# Changing a nanobody against ribonuclease PH

The target is ribonuclease PH from Cryobacterium, possibly a single domain of it: MNKRAVLKKIRDAAKARGLDYREVELTNHTGIVVGETRSTIGRHSEVAEGTARAFYKQFEKELGKGWWR

The starting nanobody, numbered sequentially like the target, is: EVQLVESGGGLVQPGGSLRLSCTTSTSIFRLYGMGWYRQAPGKQRELVASISGIGDTNYADSMKGRFTISRDNARNTVFLEMNNLTTEDTAVYYCNAEIFDRGLRPYEYWGQGTQVTVSS

In silico complex, binder last:
Amino acid sequence: MNKRAVLKKIRDAAKARGLDYREVELTNHTGIVVGETRSTIGRHSEVAEGTARAFYKQFEKELGKGWWR
Amino acid sequence: EVQLVESGGGLVQPGGSLRLSCTTSTSIFRLYGMGWYRQAPGKQRELVASISGIGDTNYADSMKGRFTISRDNARNTVFLEMNNLTTEDTAVYYCNAEIFDRGLRPYEYWGQGTQVTVSS
């Protein structure tokens, strides 16, 4: 999957809920914040589907159970 | 403030294997992006492999297929399995951790390094 598409999906869902979405570039990773939740993902442009799902699940507290479906 | 302690280095013959470990002292280990770097004598420090908090990995091209990075979030530990070693893999290997704070300020931490020597 395309990393930009994964991040856009999170950003759009956060916007829809009035939550702040922010990105932080680290040396080897991209940091992502939605509300009170932080996470890191690799800097590669392609994301395995299982990795994308795991990443989406980290934000369920902020975006709702199963929000990416 | 985060301390990184590497172990598992040593002397090994060409073709041999080693497993490096790096343990951290933080309660928020899962938020860290972790990595292994190495520095051979007279050379610049270079990335070997990195792994995100959710297990997303990246490898330097020359290490693909021979080295595997992994992490155990329950034990605050990141590993580097090194197989089919050659003398060109001789270096000090450093554990690296990167994170950002709630103000979005980035931080980077380094271990003191563990020596790997590949010699017949």

All structures and binding effects here come from computation and are not experimental findings.

## Tyrosine in place of Ser52 and Phe100

The binder's Ser52, in CDR2, meets target His29 and Ile41, while Phe100, in CDR3, lies against target Val24, Leu26, Gly31, Val33 and Arg38. Can both become tyrosine?

The candidate is predicted to bind far worse, with no reliable placement on the target. Crowding at either site is plausible. The starting design remains the reference.

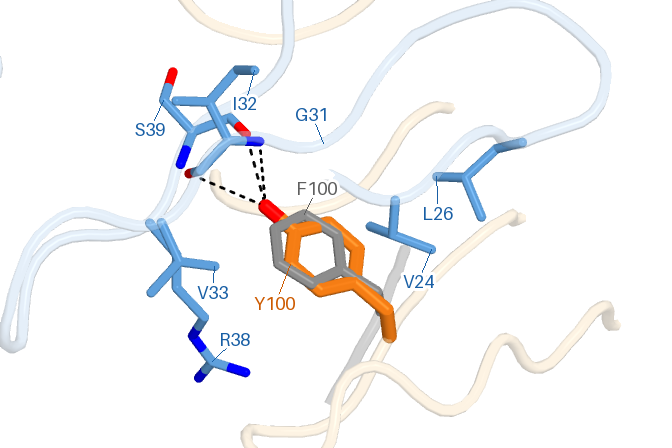
Tyrosine in place of Phe100 near target Val24, Leu26 and Arg38, with the old side chain gray, the new orange and the target blue. The close-ups each come from a single predicted structure, whose polar contacts are dashed; a bond that most other predictions lack is treated as absent in the text.

## Aspartate in place of Ile28, phenylalanine in place of Leu31

In CDR1, Ile28 grazes target Arg38 and Leu31 rests against it. What do an acid and a ring do here?

Computed binding goes up, making this the reference. Asp28 forms a salt bridge with Arg38, while Phe31 contacts target Arg38 and Ser39 and makes a backbone hydrogen bond to Thr40. Either charge pairing or broader packing could be responsible.

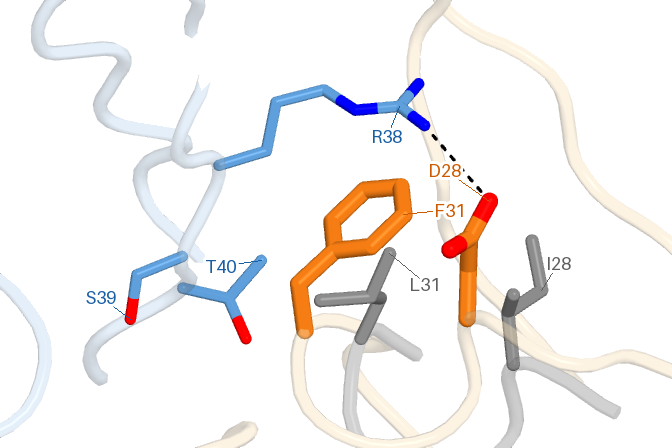
Asp28 and Phe31 beside target Arg38, Ser39 and Thr40.

## Lysine in place of Arg30, phenylalanine in place of Tyr32, asparagine in place of Asp56

Arg30 and Tyr32 only brush target Gln58 and Thr40, respectively; Asp56, in CDR2, hydrogen-bonds to the target's Gly42 backbone. Do such conservative changes matter?

They are predicted to be damaging and are dropped. Asn56 keeps the bond and the other two stay peripheral, so contacts offer little explanation. Losing a negative charge against this basic target may contribute.

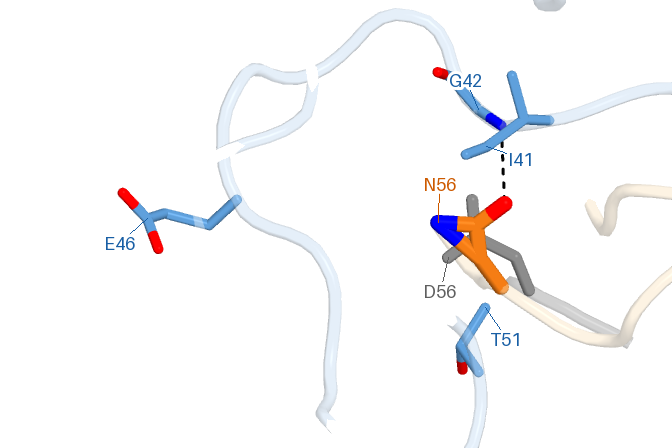
Asparagine in place of Asp56 near target Ile41, Gly42 and Thr51.

## Alanine in place of Gly53, leucine in place of Arg102, glycine in place of Leu104

Gly53's backbone bonds to target Thr40. In CDR3, Arg102 skims target Arg22 and Arg38, and Leu104 leans on target Arg22 and Val24. How does this trio fare?

It is predicted to bind better and becomes the reference. Ala53 adds packing on Thr40, while Gly104 largely withdraws. Leu102 contacts target Glu36 and Arg38 and bonds through its backbone to Arg22. Removing a positive charge between arginines probably helps, though it is not tested alone.

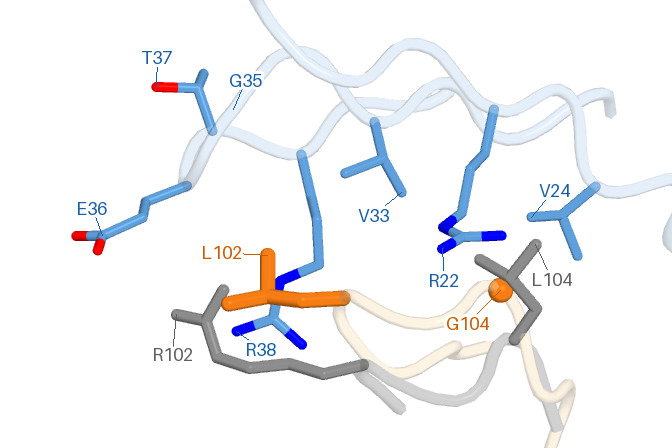
Leu102 and Gly104 near target Arg22, Val24, Glu36 and Arg38.

## Tyrosine in place of Phe100, methionine in place of Leu102, phenylalanine in place of Gly103

Phe100 now also reaches target Ile32 and Thr40, Leu102 lies on target Glu36 and Arg38, and Gly103 hardly meets target Arg22. Does a bulkier CDR3 suit this surface?

Computed binding falls sharply, so the reference stands. Tyr100 gains hydrogen bonds to the target's Ile32 and Ser39 backbones, but Met102 loses leucine's packing and Phe103 adds little. The new bonds may not repay burying a hydroxyl.

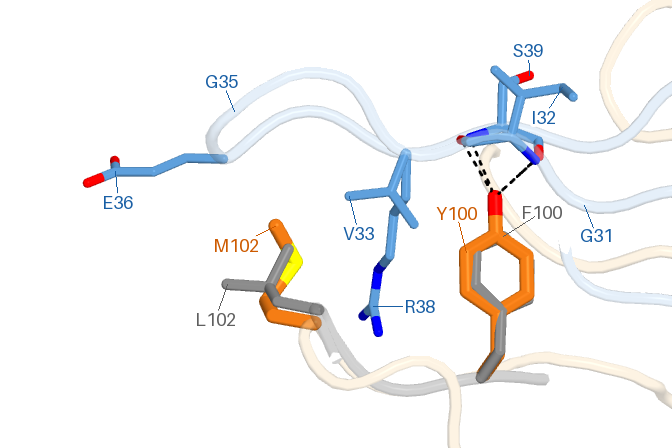
Tyr100 and Met102 near target Ile32, Glu36, Arg38 and Ser39.

## Valine in place of Ser52, histidine in place of Gly103

Ser52 bonds through its backbone to target His29 and touches Thr40 and Ile41; Gly103 sits at the rim. Is there room for more?

The candidate is predicted to bind worse and is set aside. His103 stays peripheral, while Val52 loses the His29 bond and binder Asp56 loses its bond to target Gly42. A branched side chain may push CDR2 out of position.

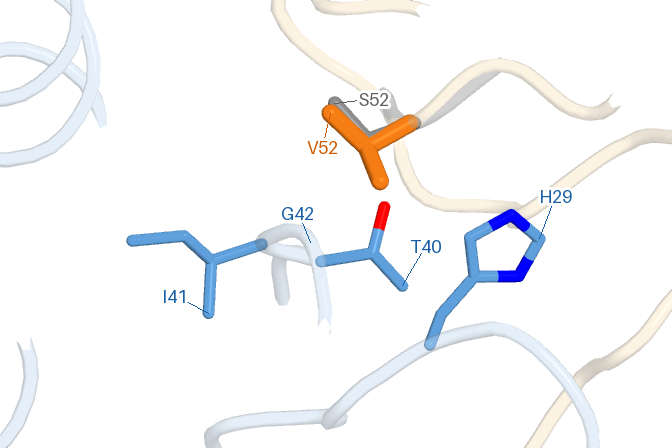
Valine in place of Ser52 beside target His29, Thr40 and Ile41.

## Glycine in place of Ala53, glutamate in place of Asp56

Ala53 sits on target Thr40, and Asp56 contacts target Gly42 and Thr51. What follows from removing a methyl group and lengthening the acid?

Both are predicted to be tolerated, with essentially no change, and the reference is retained. Gly53 keeps the backbone bond to Thr40 and Glu56 reproduces aspartate's contacts, suggesting that neither the methyl nor the acid's exact length is critical.

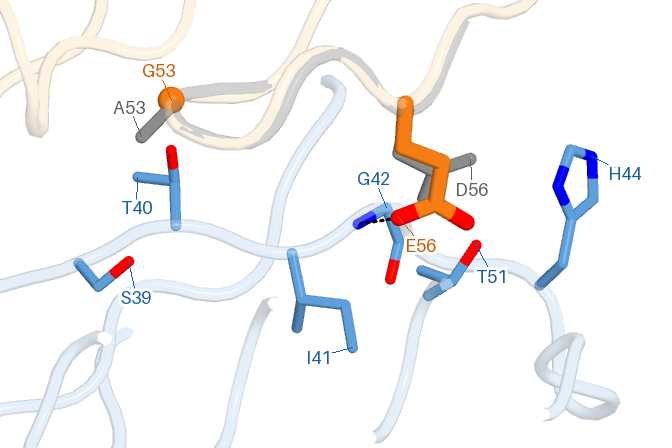
Gly53 and Glu56 near target Thr40, Gly42 and Thr51.

## Valine in place of Ile51, tyrosine in place of Asp56

Ile51, in CDR2, offers a backbone bond to target His29. Can it shrink while a ring replaces the acid beside target Gly42?

The pair is predicted to be severely damaging and is discarded. Val51 keeps its bond. Tyr56 bonds to target His44 and the Glu46 backbone, but gives up both the Gly42 bond and the charge, which may matter more.

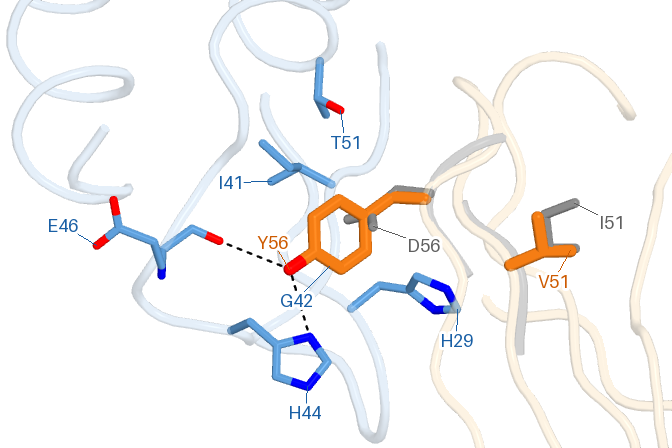
Val51 and Tyr56 near target His29, Gly42, His44 and Glu46.

## Glutamine in place of Ala53, asparagine in place of Phe100

Ala53 lies close against target Thr40, and Phe100 covers the patch around target Val24 and Val33. Can amides serve instead?

Computed binding drops steeply, no convincing complex emerges, and the reference holds. Asparagine probably covers the hydrophobic patch poorly, and glutamine may be too long.

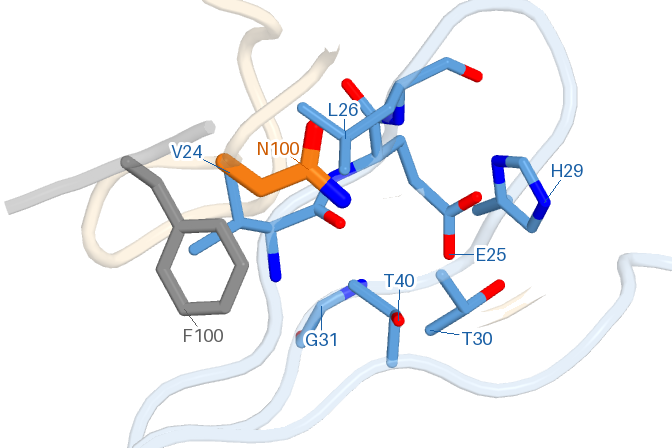
Asparagine in place of Phe100, laid onto the reference pose near target Val24, Leu26 and Gly31.

## Valine in place of Ile54 and Ile99

Ile54, in CDR2, contacts target Ile41 and the helix residues Thr51, Ala54, Phe55 and Gln58. Ile99, in CDR3, grazes target Leu26. What if each loses a carbon?

The change is predicted to be advantageous and becomes the reference. Val54 retains Ala54, Phe55 and Gln58, binder Asp56 now meets Ile41, and Val99 stays marginal. A smaller residue may seat more comfortably against the helix.

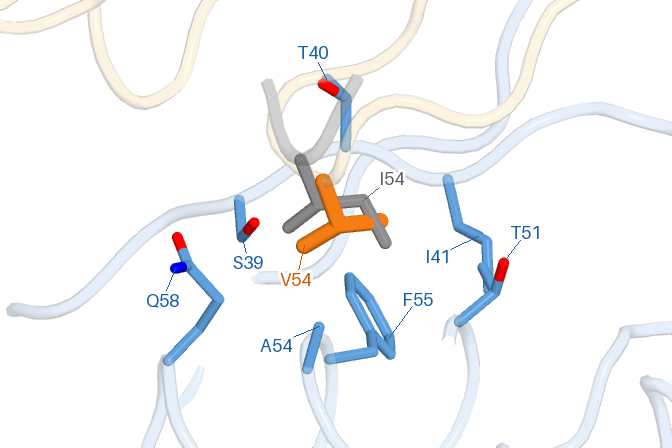
Valine in place of Ile54 beside target Ala54, Phe55 and Gln58.

## Phenylalanine in place of Gly33, lysine in place of Ser52, tyrosine in place of Asp56

Gly33, in CDR1, lightly meets target His29 and Thr40, while Ser52 and Asp56 both touch target Ile41. Will three larger residues fit?

The candidate is predicted to bind much worse, lacks a dependable pose and is dropped. Crowding and added positive charge are both plausible causes.

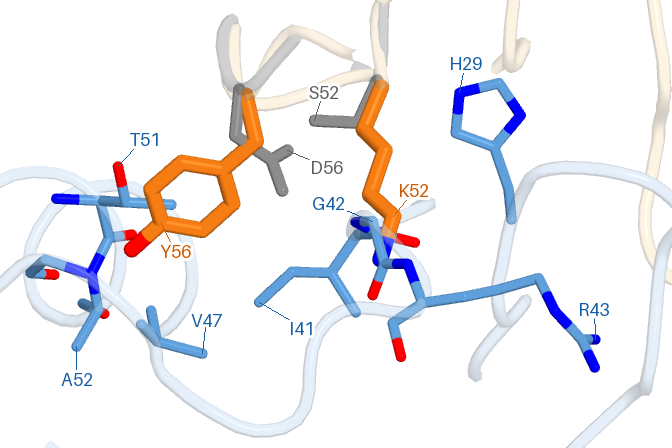
Lys52 and Tyr56, laid onto the reference pose near target His29, Ile41 and Gly42.

## Lysine in place of Ser50, threonine in place of Ile51, leucine in place of Phe100

Ser50, in CDR2, touches target Asn28, Ile51 bonds to target His29, and Phe100 spans the hydrophobic patch. How do these replacements compare?

Computed binding goes down heavily, leaving the reference unchanged. Lys50 bonds to the Asn28 backbone and Thr51 keeps the His29 bond, but Leu100 reaches only target Val24, Gly31 and Arg38. That reduced coverage is a likely contributor.

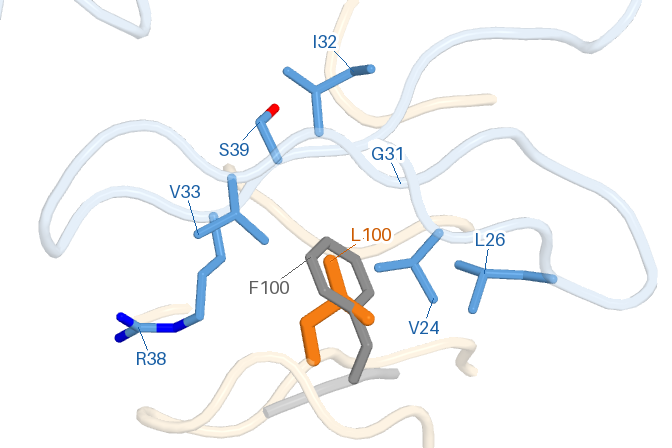
Leucine in place of Phe100 near target Val24, Gly31 and Arg38.

## Phenylalanine in place of Val54, glycine in place of Leu102

Val54 rests on the target's helix, and Leu102 engages target Arg22, Glu36 and Arg38. What happens when one grows and the other loses its side chain?

A large loss of binding is predicted, and neither change is kept. Phe54 additionally reaches target Thr40, Ile41 and Thr51, while Gly102 loses its packing and backbone bond. That loss, or crowding by the ring, could outweigh the extra contacts.

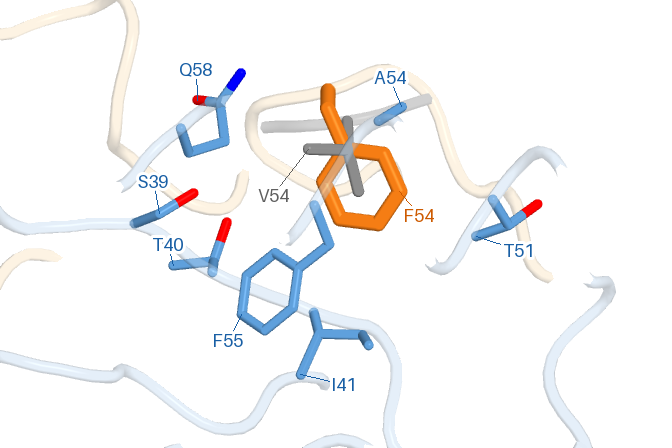
Phenylalanine in place of Val54 among target Ile41, Thr51, Phe55 and Gln58.

## Histidine in place of Asp56, arginine in place of Val99

Asp56 contacts target Ile41, Gly42 and Thr51; Val99 scarcely reaches target Leu26. How does a more positive binder fare?

It is predicted to bind far worse, so the reference stays. His56 preserves aspartate's contacts without its charge, and Arg99 lands near target Arg38. Unfavorable electrostatics is the likely reason.

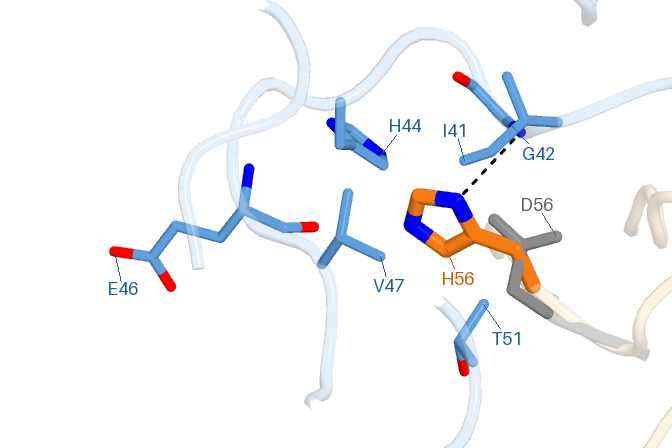
Histidine in place of Asp56 near target Ile41, Gly42, Glu46 and Thr51.

## Aspartate in place of Gly33, leucine in place of Val54

Gly33 lies near target His29 and Thr40, and Val54 against target Phe55. Can these sites take an acid and a longer branch?

The changes are predicted to be very damaging, yield no trustworthy pose and are abandoned. Either site may lack the space.

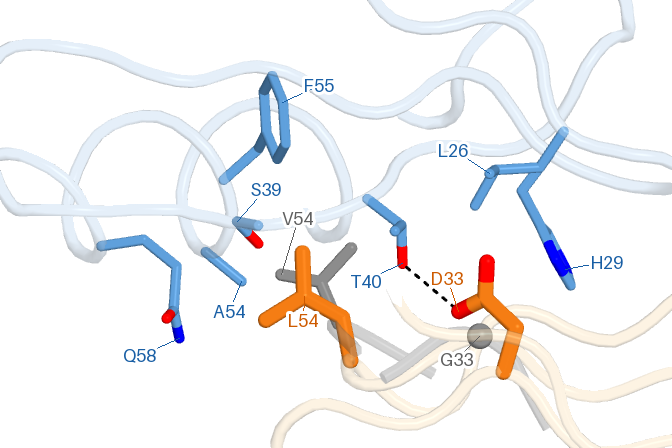
Asp33 and Leu54 near target His29, Thr40 and Phe55.

## Tyrosine in place of Ser52, leucine in place of Asn58 and Glu98

Ser52 bonds to target His29, and Asn58, in CDR2, to target His44. Glu98, in CDR3, hydrogen-bonds along the target's Thr27–His29 loop. Can greasier residues substitute?

Computed binding plunges, with no credible docking, and the reference remains. Leucine side chains cannot supply those hydrogen bonds, though Tyr52 might be disruptive on its own.

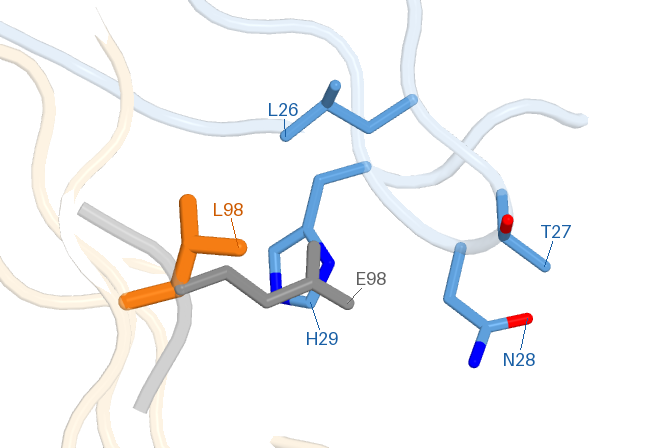
Leucine in place of Glu98 beside target Leu26, Thr27, Asn28 and His29.

## Aspartate in place of Gly33, threonine in place of Ser50

Gly33 borders target His29, and Ser50 touches target Asn28. Is aspartate accepted alongside this modest enlargement?

Much worse binding is predicted, without a reliable pose, and the candidate is dropped. Every candidate with a side chain at position 33 loses its pose, suggesting tight space, although none changes it alone.

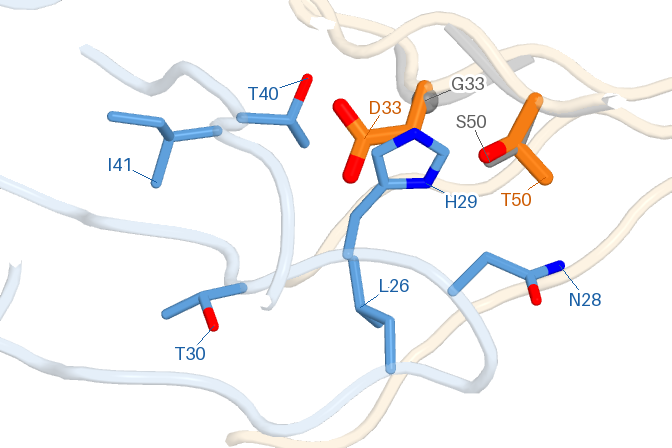
Asp33 and Thr50, laid onto the reference pose near target Asn28, His29 and Thr40.

## What the predictions favor

The best design carries Asp28, Phe31, Ala53, Val54, Val99, Leu102 and Gly104. It has a confidently modelled interface and is predicted to bind far better than the start: EVQLVESGGGLVQPGGSLRLSCTTSTSDFRFYGMGWYRQAPGKQRELVASISAVGDTNYADSMKGRFTISRDNARNTVFLEMNNLTTEDTAVYYCNAEVFDLGGRPYEYWGQGTQVTVSS

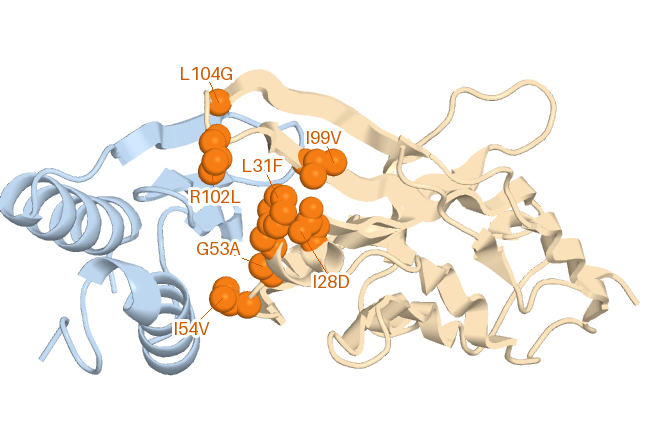
The final complex, with the target pale blue, the binder pale orange and changed side chains as orange spheres.

The predictions favor phenylalanine at binder position 100 over the target's Val24, Leu26 and Val33, and Glu98 bonding to its Thr27–His29 loop, with binder Tyr37 and Asn58 bonding to target Asn28 and His44. Around target Arg38 they favor Phe31 and Leu102; Asp28 accompanies them, but its salt bridge is absent from the final model. They also favor compact valine at binder position 54 against the helix, an acid at 56, and small residues at 33, 50, 52 and 53.

Since changes always come in groups, these preferences are inferences. The things to avoid appear to be positive charge near the target's arginines, bulk beside its His29 and Thr40, and trading the binder's Phe100 or its acid at 56 for extra hydrogen bonds.